# Editing a minibinder against an Immunity protein 63 domain-containing protein

The target was an Immunity protein 63 domain-containing protein from Feifania hominis.

Target sequence: MKNEYYDIIEEYYRPLAEEFGLKLVYLEEQDPREGNPFLLVGKDFVIYFYTFDFVYMYYYEKNENGDYHRRDIANLIALSCTNRERAKVSRNLDDSKRIERFLILHALTLQNYWKSLLMGDRHWIAEFKRCRWNSERVEIDQDMIKILKPYLH

Starting binder: MSSFSSFSENMTTKEFQEEYMRTKELKMQIRKLVRQIRKAKDDPEKVEELKKKALEVIEKFNDPEFREEVLEKFEKIVERIEQ

Here is the predicted structure of the unmutated complex.
Amino acid sequence: MKNEYYDIIEEYYRPLAEEFGLKLVYLEEQDPREGNPFLLVGKDFVIYFYTFDFVYMYYYEKNENGDYHRRDIANLIALSCTNRERAKVSRNLDDSKRIERFLILHALTLQNYWKSLLMGDRHWIAEFKRCRWNSERVEIDQDMIKILKPYLH
Amino acid sequence: MSSFSSFSENMTTKEFQEEYMRTKELKMQIRKLVRQIRKAKDDPEKVEELKKKALEVIEKFNDPEFREEVLEKFEKIVERIEQ
Repeated sequence: MKNEYYDIIEEYYRPLAEEFGLKLVYLEEQDPREGNPFLLVGKDFVIYFYTFDFVYMYYYEKNENGDYHRRDIANLIALSCTNRERAKVSRNLDDSKRIERFLILHALTLQNYWKSLLMGDRHWIAEFKRCRWNSERVEIDQDMIKILKPYLH
Repeated sequence: MSSFSSFSENMTTKEFQEEYMRTKELKMQIRKLVRQIRKAKDDPEKVEELKKKALEVIEKFNDPEFREEVLEKFEKIVERIEQ
């Protein structure tokens, strides 16, 4: 089944993926809780986007021991998004298009303020760890590990 | 005022940050409760307890349009679990 937000994702996330050498992957799950997941796949990390009733962004990587590590990077939007990004979104979509607005808002904020994350640079992690909104998890659901395995060796 | 919009361009940056994080946290709590309901589907008393907790969380949304959307989706998900 085609992702409900395919056109928005192609418009705002495909160019992002191409600019930073990431692979855009659509996951077509029928679980109502997952909404419309898609991935940006880097060399040694994956960003997992979950679009049920909000846009959730989880950054996944494997550490030296082969263990999966998750960071909730949607909090970067709260940290760095400005009125500039919000105004752009408001001029293009009405308020009833909330998921679409968040998808665009998140893409703009990543592009404007978190290029180093998209490039695969890890220096942003030290800055994020000092932020009060830092979120890390090392115990990852086995169902999620199965999803990530083809993209995180 | 019944026309509260939780993410308008007229918000200050600080207002946006606070409402964004608050909304995200409430939605994550609901996702956690749905997961718990799914695990407890064979225990009707536990399911009803968890449903009451979820309704309390849903009432905390500031935006009535968000509140209505989340309630509708929550009810549909629970119906599918209980079938």

All the structures here were computer models, and every effect on binding was predicted from them rather than measured.

## Step 1: Phe16→Leu and Lys24→Glu

The starting binder was the first template. In its helix 1, Phe16 rested against the target's Cys81, Arg86 and Leu105, while Lys24 formed a salt bridge with target Asp72.

With both replaced, the modelled interaction got far weaker, and the template stayed. No reliable bound arrangement emerged. Glutamate would put like charges together at Asp72, and leucine covers less surface than a ring, so either could have been responsible.

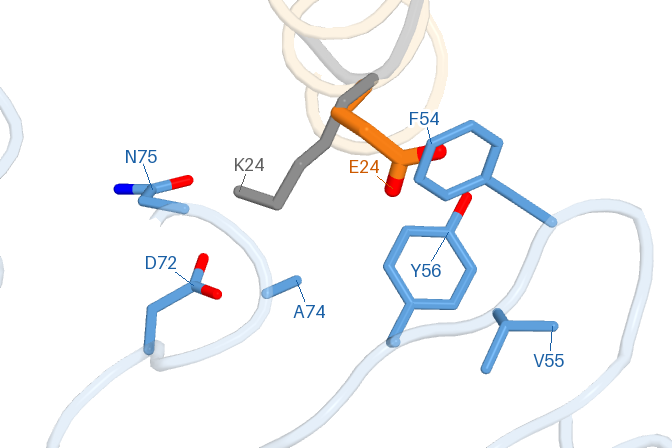
Lys24→Glu overlaid on the template's pose, with the old side chain gray, the new one orange, and target residues including Asp72 and Asn75 blue. These views use one predicted model apiece and draw its polar contacts as dashes; the text follows the consensus of the predictions, so the two can differ.

## Step 2: Tyr20→Arg and Met21→Tyr

Binder Tyr20, in helix 1, sat among the target's Phe54, Ile77, Ala78 and Phe102 and hydrogen-bonded to His106. Its neighbour Met21 touched target Asn75, Ala78 and Trp133.

The pair came out far behind in the prediction and was dropped. The binder could not be placed with confidence, perhaps because arginine brought a charge into a largely hydrophobic patch.

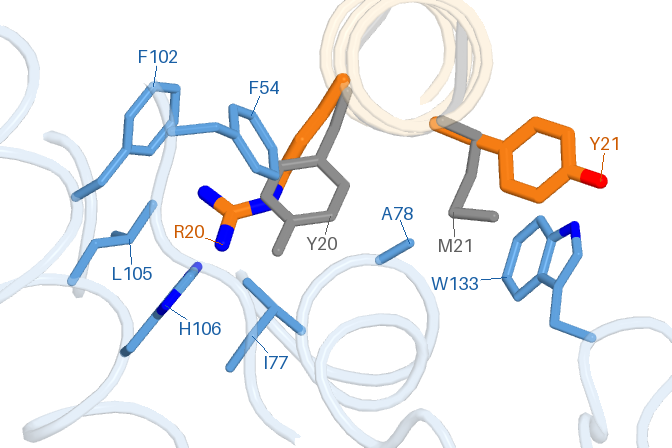
Tyr20→Arg and Met21→Tyr laid onto the template's pose, near target Phe54, Ala78 and Trp133.

## Step 3: Phe16→Gln, Lys73→Met and Arg80→Val

Besides Phe16, next to target Leu105, this step changed helix 3, where Lys73 hydrogen-bonded to the target's Phe52 backbone and Arg80 grazed target Pro32.

The predicted effect was strongly negative, and nothing was kept. There was no dependable model to inspect, but glutamine is a polar stand-in for a hydrophobic ring, and methionine cannot supply lysine's hydrogen bond.

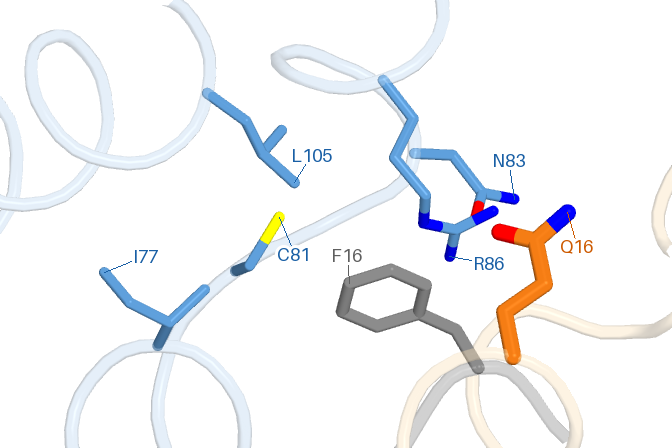
Phe16→Gln superimposed on the template's pose, beside target Cys81, Arg86 and Leu105.

## Step 4: Glu9→Lys, Glu65→Asp and Phe66→Trp

Glu9, in the binder's opening loop, only brushed the target around Ser90. In helix 3, Glu65 paired with target Arg98, and Phe66 leaned on the same arginine.

Predicted binding was about unchanged, so the template stood. Trp66 added contact with target Phe102, the shorter Asp65 lost the salt bridge, and Lys9 stayed peripheral. Gain and loss may have cancelled.

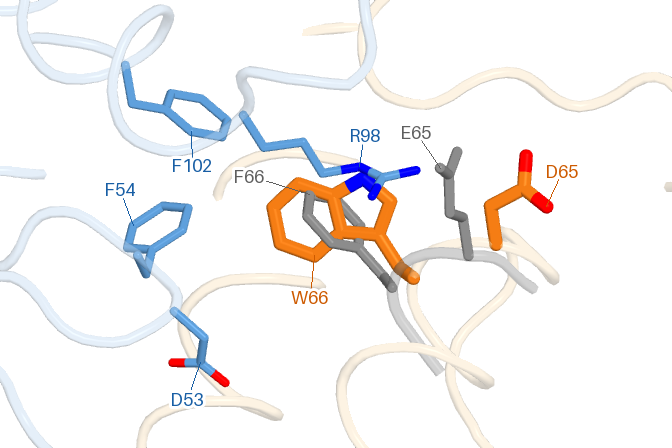
Phe66→Trp and Glu65→Asp with target Arg98 and Phe102.

## Step 5: Phe7→Trp and Met28→Lys

The binder's loop residue Phe7 lay against target Phe102, and Met28 in helix 1 against target Tyr56.

These replacements were predicted to impair binding and were set aside. Trp7 reached both Phe102 and Arg98 on the target, but Lys28 found no lasting partner. Binder Gln17, Tyr20 and Lys24 also lost some packing, suggesting that helix 1 sat less snugly.

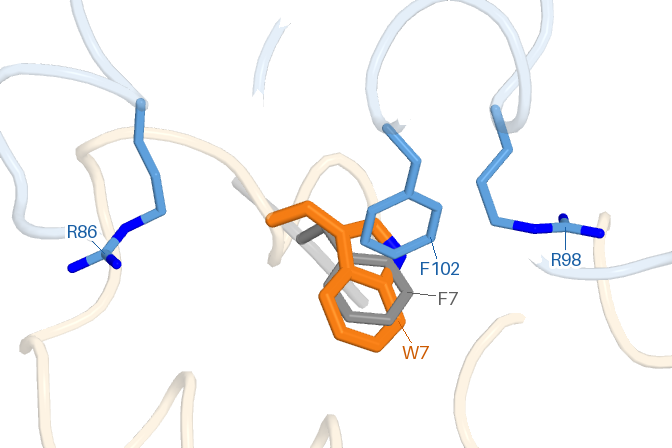
Phe7→Trp among target Arg86, Arg98 and Phe102.

## Step 6: Phe16→Tyr, Val70→Leu and Ile77→Val

Phe16 again started against target Cys81, Arg86 and Leu105. In the binder's helix 3, Val70 skimmed target Asp53 and Ile77 met target Phe52.

The modelled interaction got weaker, leaving the template in place. Tyr16 exchanged target Leu105 for Ala78, Val77 moved to target Arg33, and Leu70 made no consistent contact. The added hydroxyl may have been unwelcome near the nonpolar Leu105.

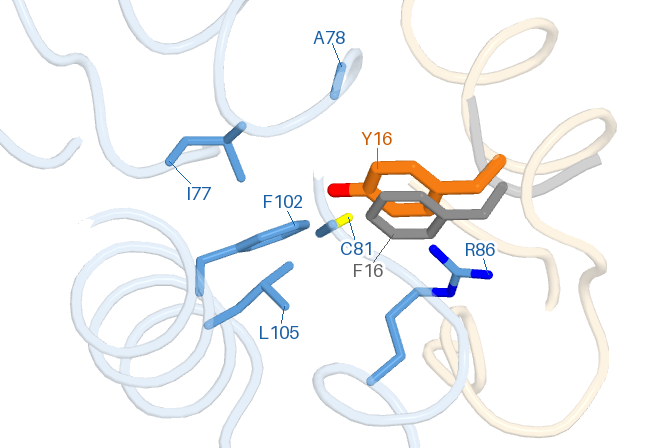
Phe16→Tyr with target Ala78, Cys81, Arg86 and Leu105.

## Step 7: Met11→Phe, Thr13→Ala and Thr23→Ser

The backbone of binder loop residue Met11 hydrogen-bonded to target Arg86. In helix 1, Thr13 lightly touched the same area, and Thr23 rested on target Phe54.

This variant fell far behind in the prediction and was discarded. It yielded no trustworthy placement, and the modest original contacts did not explain so large a loss.

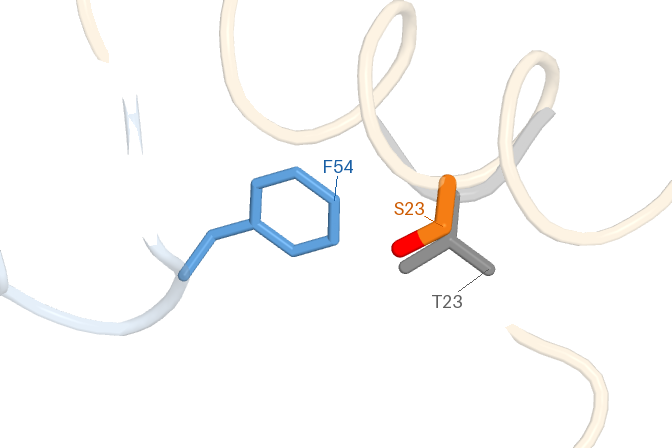
Thr23→Ser laid onto the template's pose, next to target Phe54.

## Step 8: Met28→Arg, Arg31→Pro and Glu65→Asp

In helix 1, Met28 and Arg31 both touched target Tyr56, and Arg31 also met target Tyr50 and hydrogen-bonded to Tyr58. Binder Glu65 paired with target Arg98.

The set was predicted to impair binding severely and was not kept. The binder's position became uncertain. Proline was the likeliest cause, since it both removes arginine's contacts and interrupts a helix's backbone hydrogen bonding.

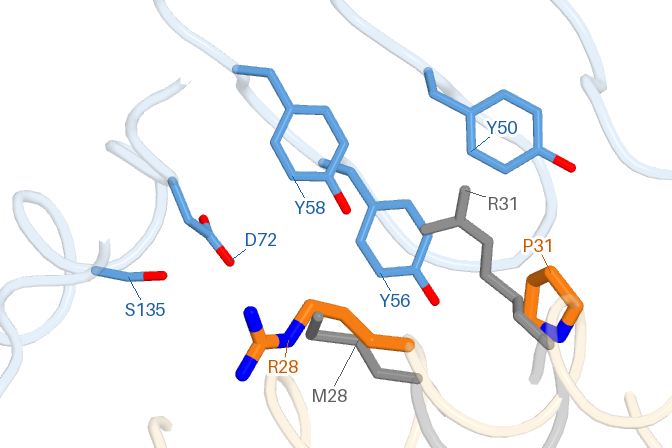
Arg31→Pro and Met28→Arg overlaid on the template's pose, by target Tyr50, Tyr56 and Tyr58.

## Step 9: Glu9→Asp and Phe66→Gly

Binder Glu9 lay at the rim near target Ser90, while Phe66 covered part of target Arg98.

The prediction came out about level, and the template remained. Asp9 hydrogen-bonded to Ser90. Gly66 nearly lost touch with Arg98, but binder Asp63 gained a salt bridge to it. The ring at 66 therefore seemed dispensable, at least with these compensations.

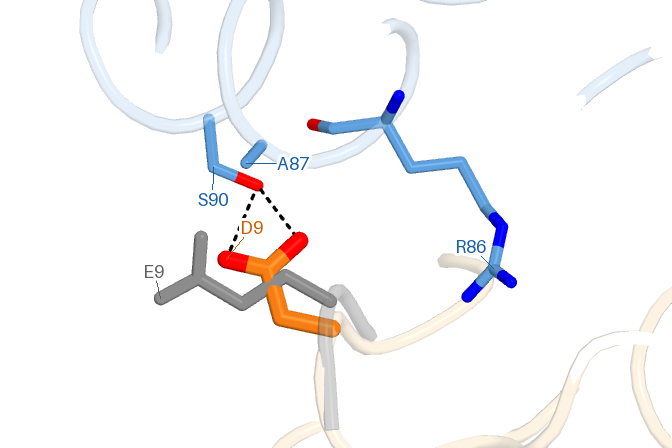
Glu9→Asp near target Arg86, Ala87 and Ser90.

## Step 10: Gln17→Trp, Tyr20→Gln and Lys73→Leu

Gln17 in helix 1 hydrogen-bonded to the target's Ala78 backbone and touched its Trp133. Binder Tyr20 filled the patch around target Phe54, and Lys73 bonded to the target's Phe52 backbone.

The modelled interaction became much weaker, and the variant was rejected. No convincing complex appeared. Each replacement altered a hydrogen-bonding side chain, and glutamine at 20 also gave up hydrophobic surface, so the damage may have been shared.

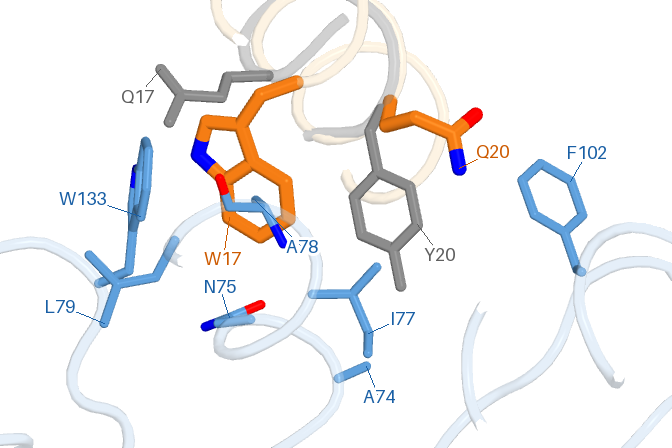
Tyr20→Gln and Gln17→Trp superimposed on the template's pose, with target Ala78, Phe102 and Trp133.

## Step 11: Phe7→Leu, Met11→Ala and Gln17→His

Binder Phe7, Met11 and Gln17 contacted the target's Phe102, Arg86 and Ala78, respectively.

The predicted effect was negative, so the template was retained. Both loop positions let go of the target, and the binder shifted, with His17 bonding to the backbone of target Leu79 and Cys81. Those new bonds apparently did not repay the lost contacts, which included binder Phe16 against target Leu105.

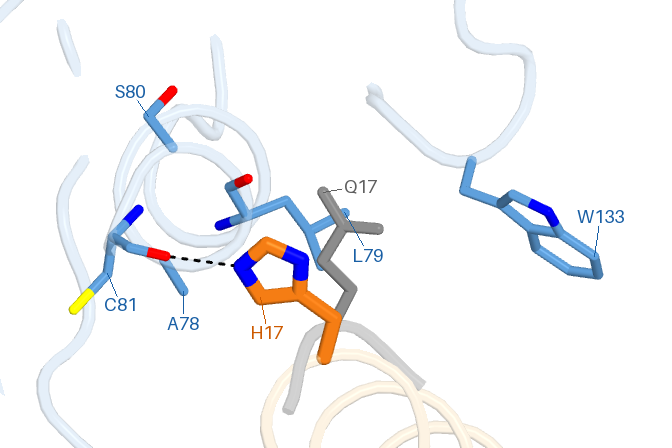
Gln17→His beside target Ala78, Leu79 and Cys81.

## Step 12: Phe7→Asp and Gln17→Tyr

Here the replacements took away Phe7's ring from target Phe102 and Gln17's amide from the target's Ala78 region.

The design came out far behind in the prediction and went no further. Its bound geometry was unresolved. Aspartate is a poor partner for a phenyl ring, and tyrosine may have been too bulky for glutamine's place.

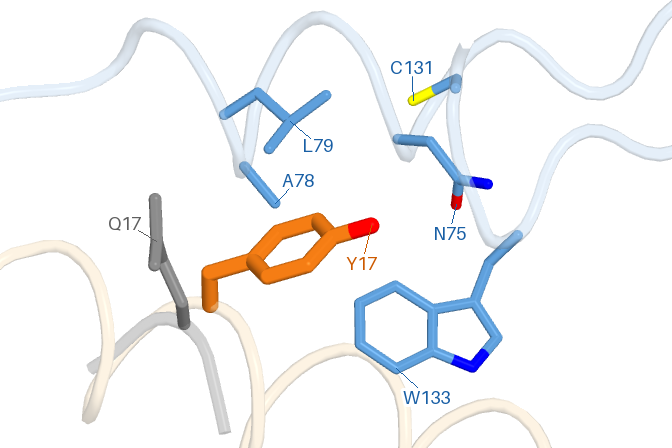
Gln17→Tyr with target Ala78, Leu79 and Trp133.

## Step 13: Thr13→Gln, Phe16→Trp and Lys27→Leu

Along helix 1, Thr13 scarcely reached target Cys81 and Arg86, while Phe16 lay against both and Leu105. Binder Lys27 touched target Asp53 and Phe54, bonding to the Asp53 backbone.

Together the replacements were predicted to improve binding, and this design became the template. Gln13 hydrogen-bonded to Arg86 and the Cys81 backbone, Trp16 met the same partners with a larger ring, and Leu27 kept the packing without the hydrogen bond. Longer reach at 13 and more nonpolar surface at 16 plausibly helped, though neither was tested alone.

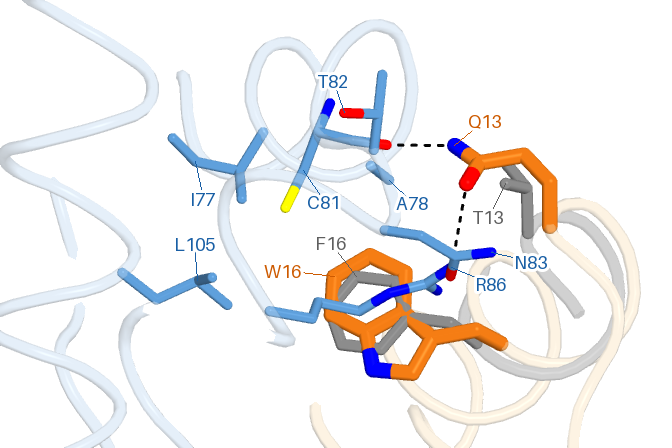
Phe16→Trp and Thr13→Gln with target Cys81, Arg86 and Leu105.

## Step 14: Lys24→Tyr and Phe66→Tyr

In the new template, Lys24 paired with target Asp72 and touched Phe54 and Ala74. Binder Phe66 still leaned on target Arg98.

The modelled interaction got stronger, and both tyrosines joined the template. Tyr24 traded the salt bridge for a hydrogen bond to Asp72 and extended its packing to target Tyr56. Tyr66 added target Phe102 and a bond to the Asp53 backbone. Both sites offer aromatic neighbours beside a polar group, which probably suited a ring tipped with a hydroxyl.

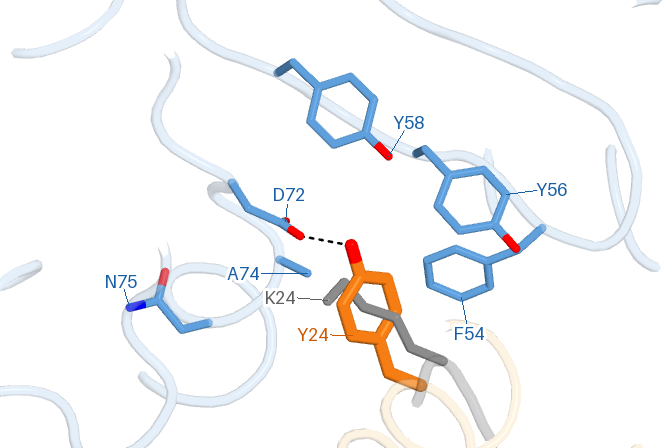
Lys24→Tyr among target Phe54, Tyr56, Asp72 and Ala74.

## Step 15: Phe4→Ile, Met21→Gln and Arg38→Phe

The template's loop residue Phe4 lay on target Arg101 and Phe102. In helix 1, Met21 touched target Ala78 and Trp133, and Arg38 formed a salt bridge with target Glu34.

The predicted effect was sharply negative, and none was adopted. Ile4 disengaged, Phe38 merely grazed target Arg33, and Gln21 kept Trp133 but exchanged Ala78 for target Leu79. Losing loop packing and a charge pair at once may explain the drop.

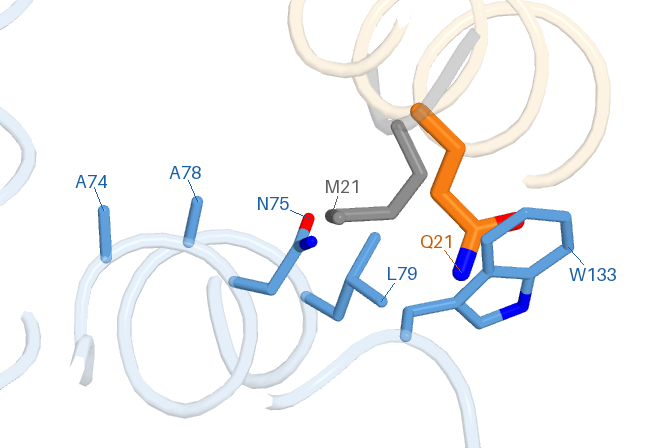
Met21→Gln near target Ala78, Leu79 and Trp133.

## Step 16: Ser5→Gln, Tyr20→Ile and Met21→Leu

Ser5, in the binder's loop, had no regular partner. Tyr20 contacted target Phe54, Ile77, Ala78 and His106, and Met21 target Ala78 and Trp133.

Predicted binding hardly moved, so the template stayed. Gln5 remained free, Ile20 met target Ala78, Leu79 and Phe102, and Leu21 met target Leu79 and Trp133. Set against the earlier arginine and glutamine variants, this suggested that hydrophobic character at 20 mattered more than tyrosine's hydrogen bond.

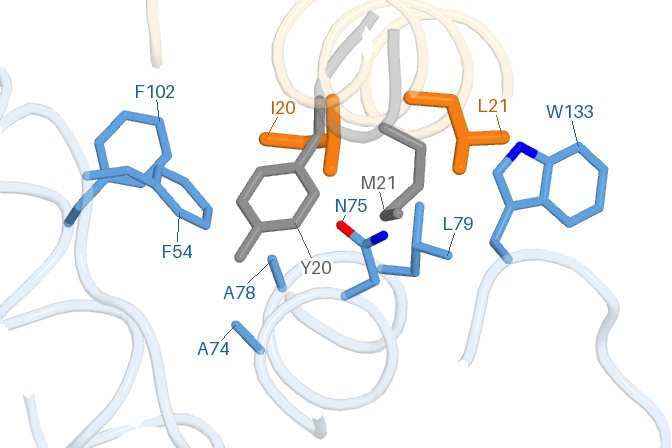
Tyr20→Ile and Met21→Leu with target Ala78, Leu79, Phe102 and Trp133.

## Step 17: Gln13→Thr and Gln17→Lys

Both binder glutamines bonded to the target's backbone, Gln13 at Cys81 and Gln17 at Ala78.

The modelled interaction weakened, and the glutamines were kept. Thr13 bonded to target Asn83 and Arg86, and Lys17 to the target backbone at Leu79 and Cys81. The binder shifted, and its Tyr20 lost target Ile77 and His106. Histidine at 17 had accompanied a similar shift, hinting that Gln17 helped position the helix.

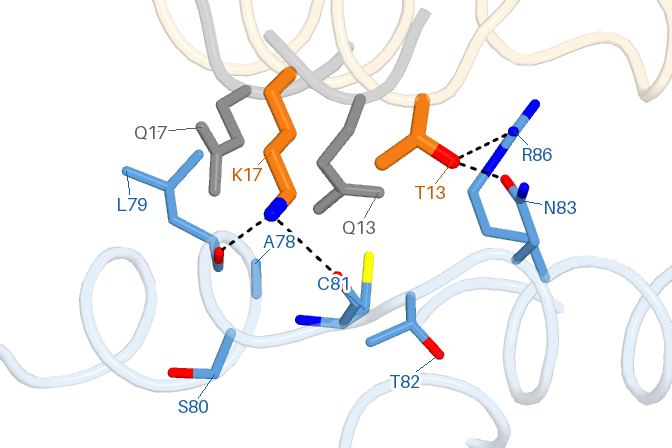
Gln13→Thr and Gln17→Lys along target Ala78 to Asn83, with Arg86.

## Step 18: Tyr24→Trp and Met28→Arg

Binder Tyr24 touched target Phe54, Tyr56 and Ala74 while bonding to Asp72, and Met28 also rested on Tyr56.

The predicted effect was roughly neutral, and the template was unchanged. Trp24 kept the Asp72 bond but traded Phe54 and Tyr56 for target Trp133 and Ser135, while Arg28 only brushed Ser135. Position 24 seemed to accept another aromatic hydrogen-bond donor.

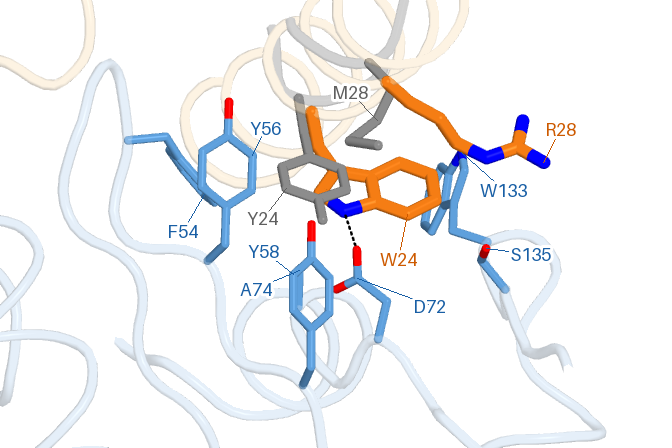
Tyr24→Trp and Met28→Arg near target Tyr56, Asp72, Trp133 and Ser135.

## Step 19: Met28→Tyr and Lys73→Arg

Met28 lay against target Tyr56, while Lys73 ran along target Phe52 and Asp53 and bonded to the Phe52 backbone.

The pair was predicted to impair binding greatly and was dropped. Tyr28 held no stable contact, Arg73 kept only Asp53, and binder Tyr66 lost target Phe102. Preserving the charge at 73 did not preserve the contacts, perhaps because arginine's broader tip fitted poorly, although Tyr28 may have shared the blame.

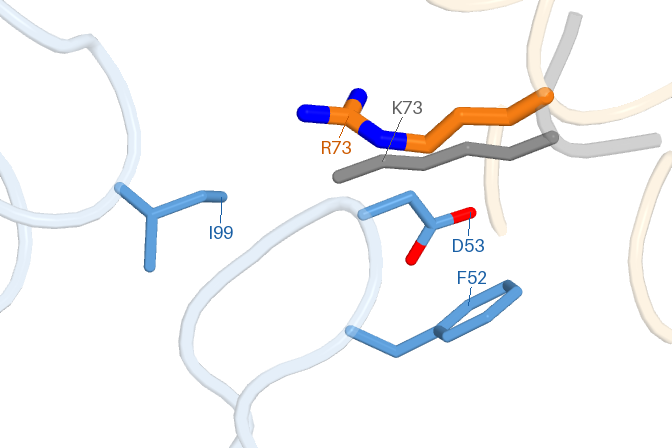
Lys73→Arg beside target Phe52, Asp53 and Ile99.

## The final design and what the target favored

The best design came from step 14 and finished far ahead of the start in the prediction. It carried Thr13→Gln, Phe16→Trp, Lys24→Tyr, Lys27→Leu and Phe66→Tyr.

Final binder: MSSFSSFSENMTQKEWQEEYMRTYELLMQIRKLVRQIRKAKDDPEKVEELKKKALEVIEKFNDPEYREEVLEKFEKIVERIEQ

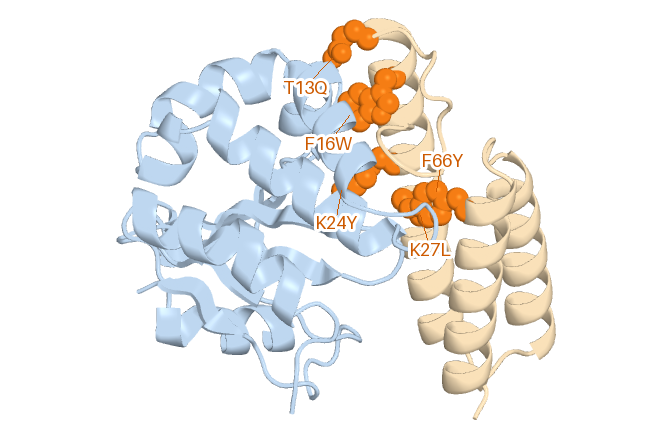
The whole final complex, with the target pale blue, the binder pale orange, and side chains that differ from the start as orange spheres.

Because replacements always came in groups, preferences at single positions remained inferences. The predictions favored an interface carried by the binder's helix 1: a large, mostly nonpolar ring at 16 against target Cys81, Arg86 and Leu105, hydrophobic side chains at 20 and 21 around target Ala78, and an aromatic hydrogen-bond donor at 24 facing target Asp72. They also favored glutamines at 13 and 17 to reach the target's backbone, and accommodated leucine at 27.

In helix 3, they favored lysine at 73 beside target Phe52, with tyrosine at the more tolerant position 66 and acidic residues near target Arg98. They went against designs that put charged or amide side chains at 20, an acid at 24 or proline within helix 1, and against those that replaced Gln17 or stripped the aromatic rings from the binder's opening loop.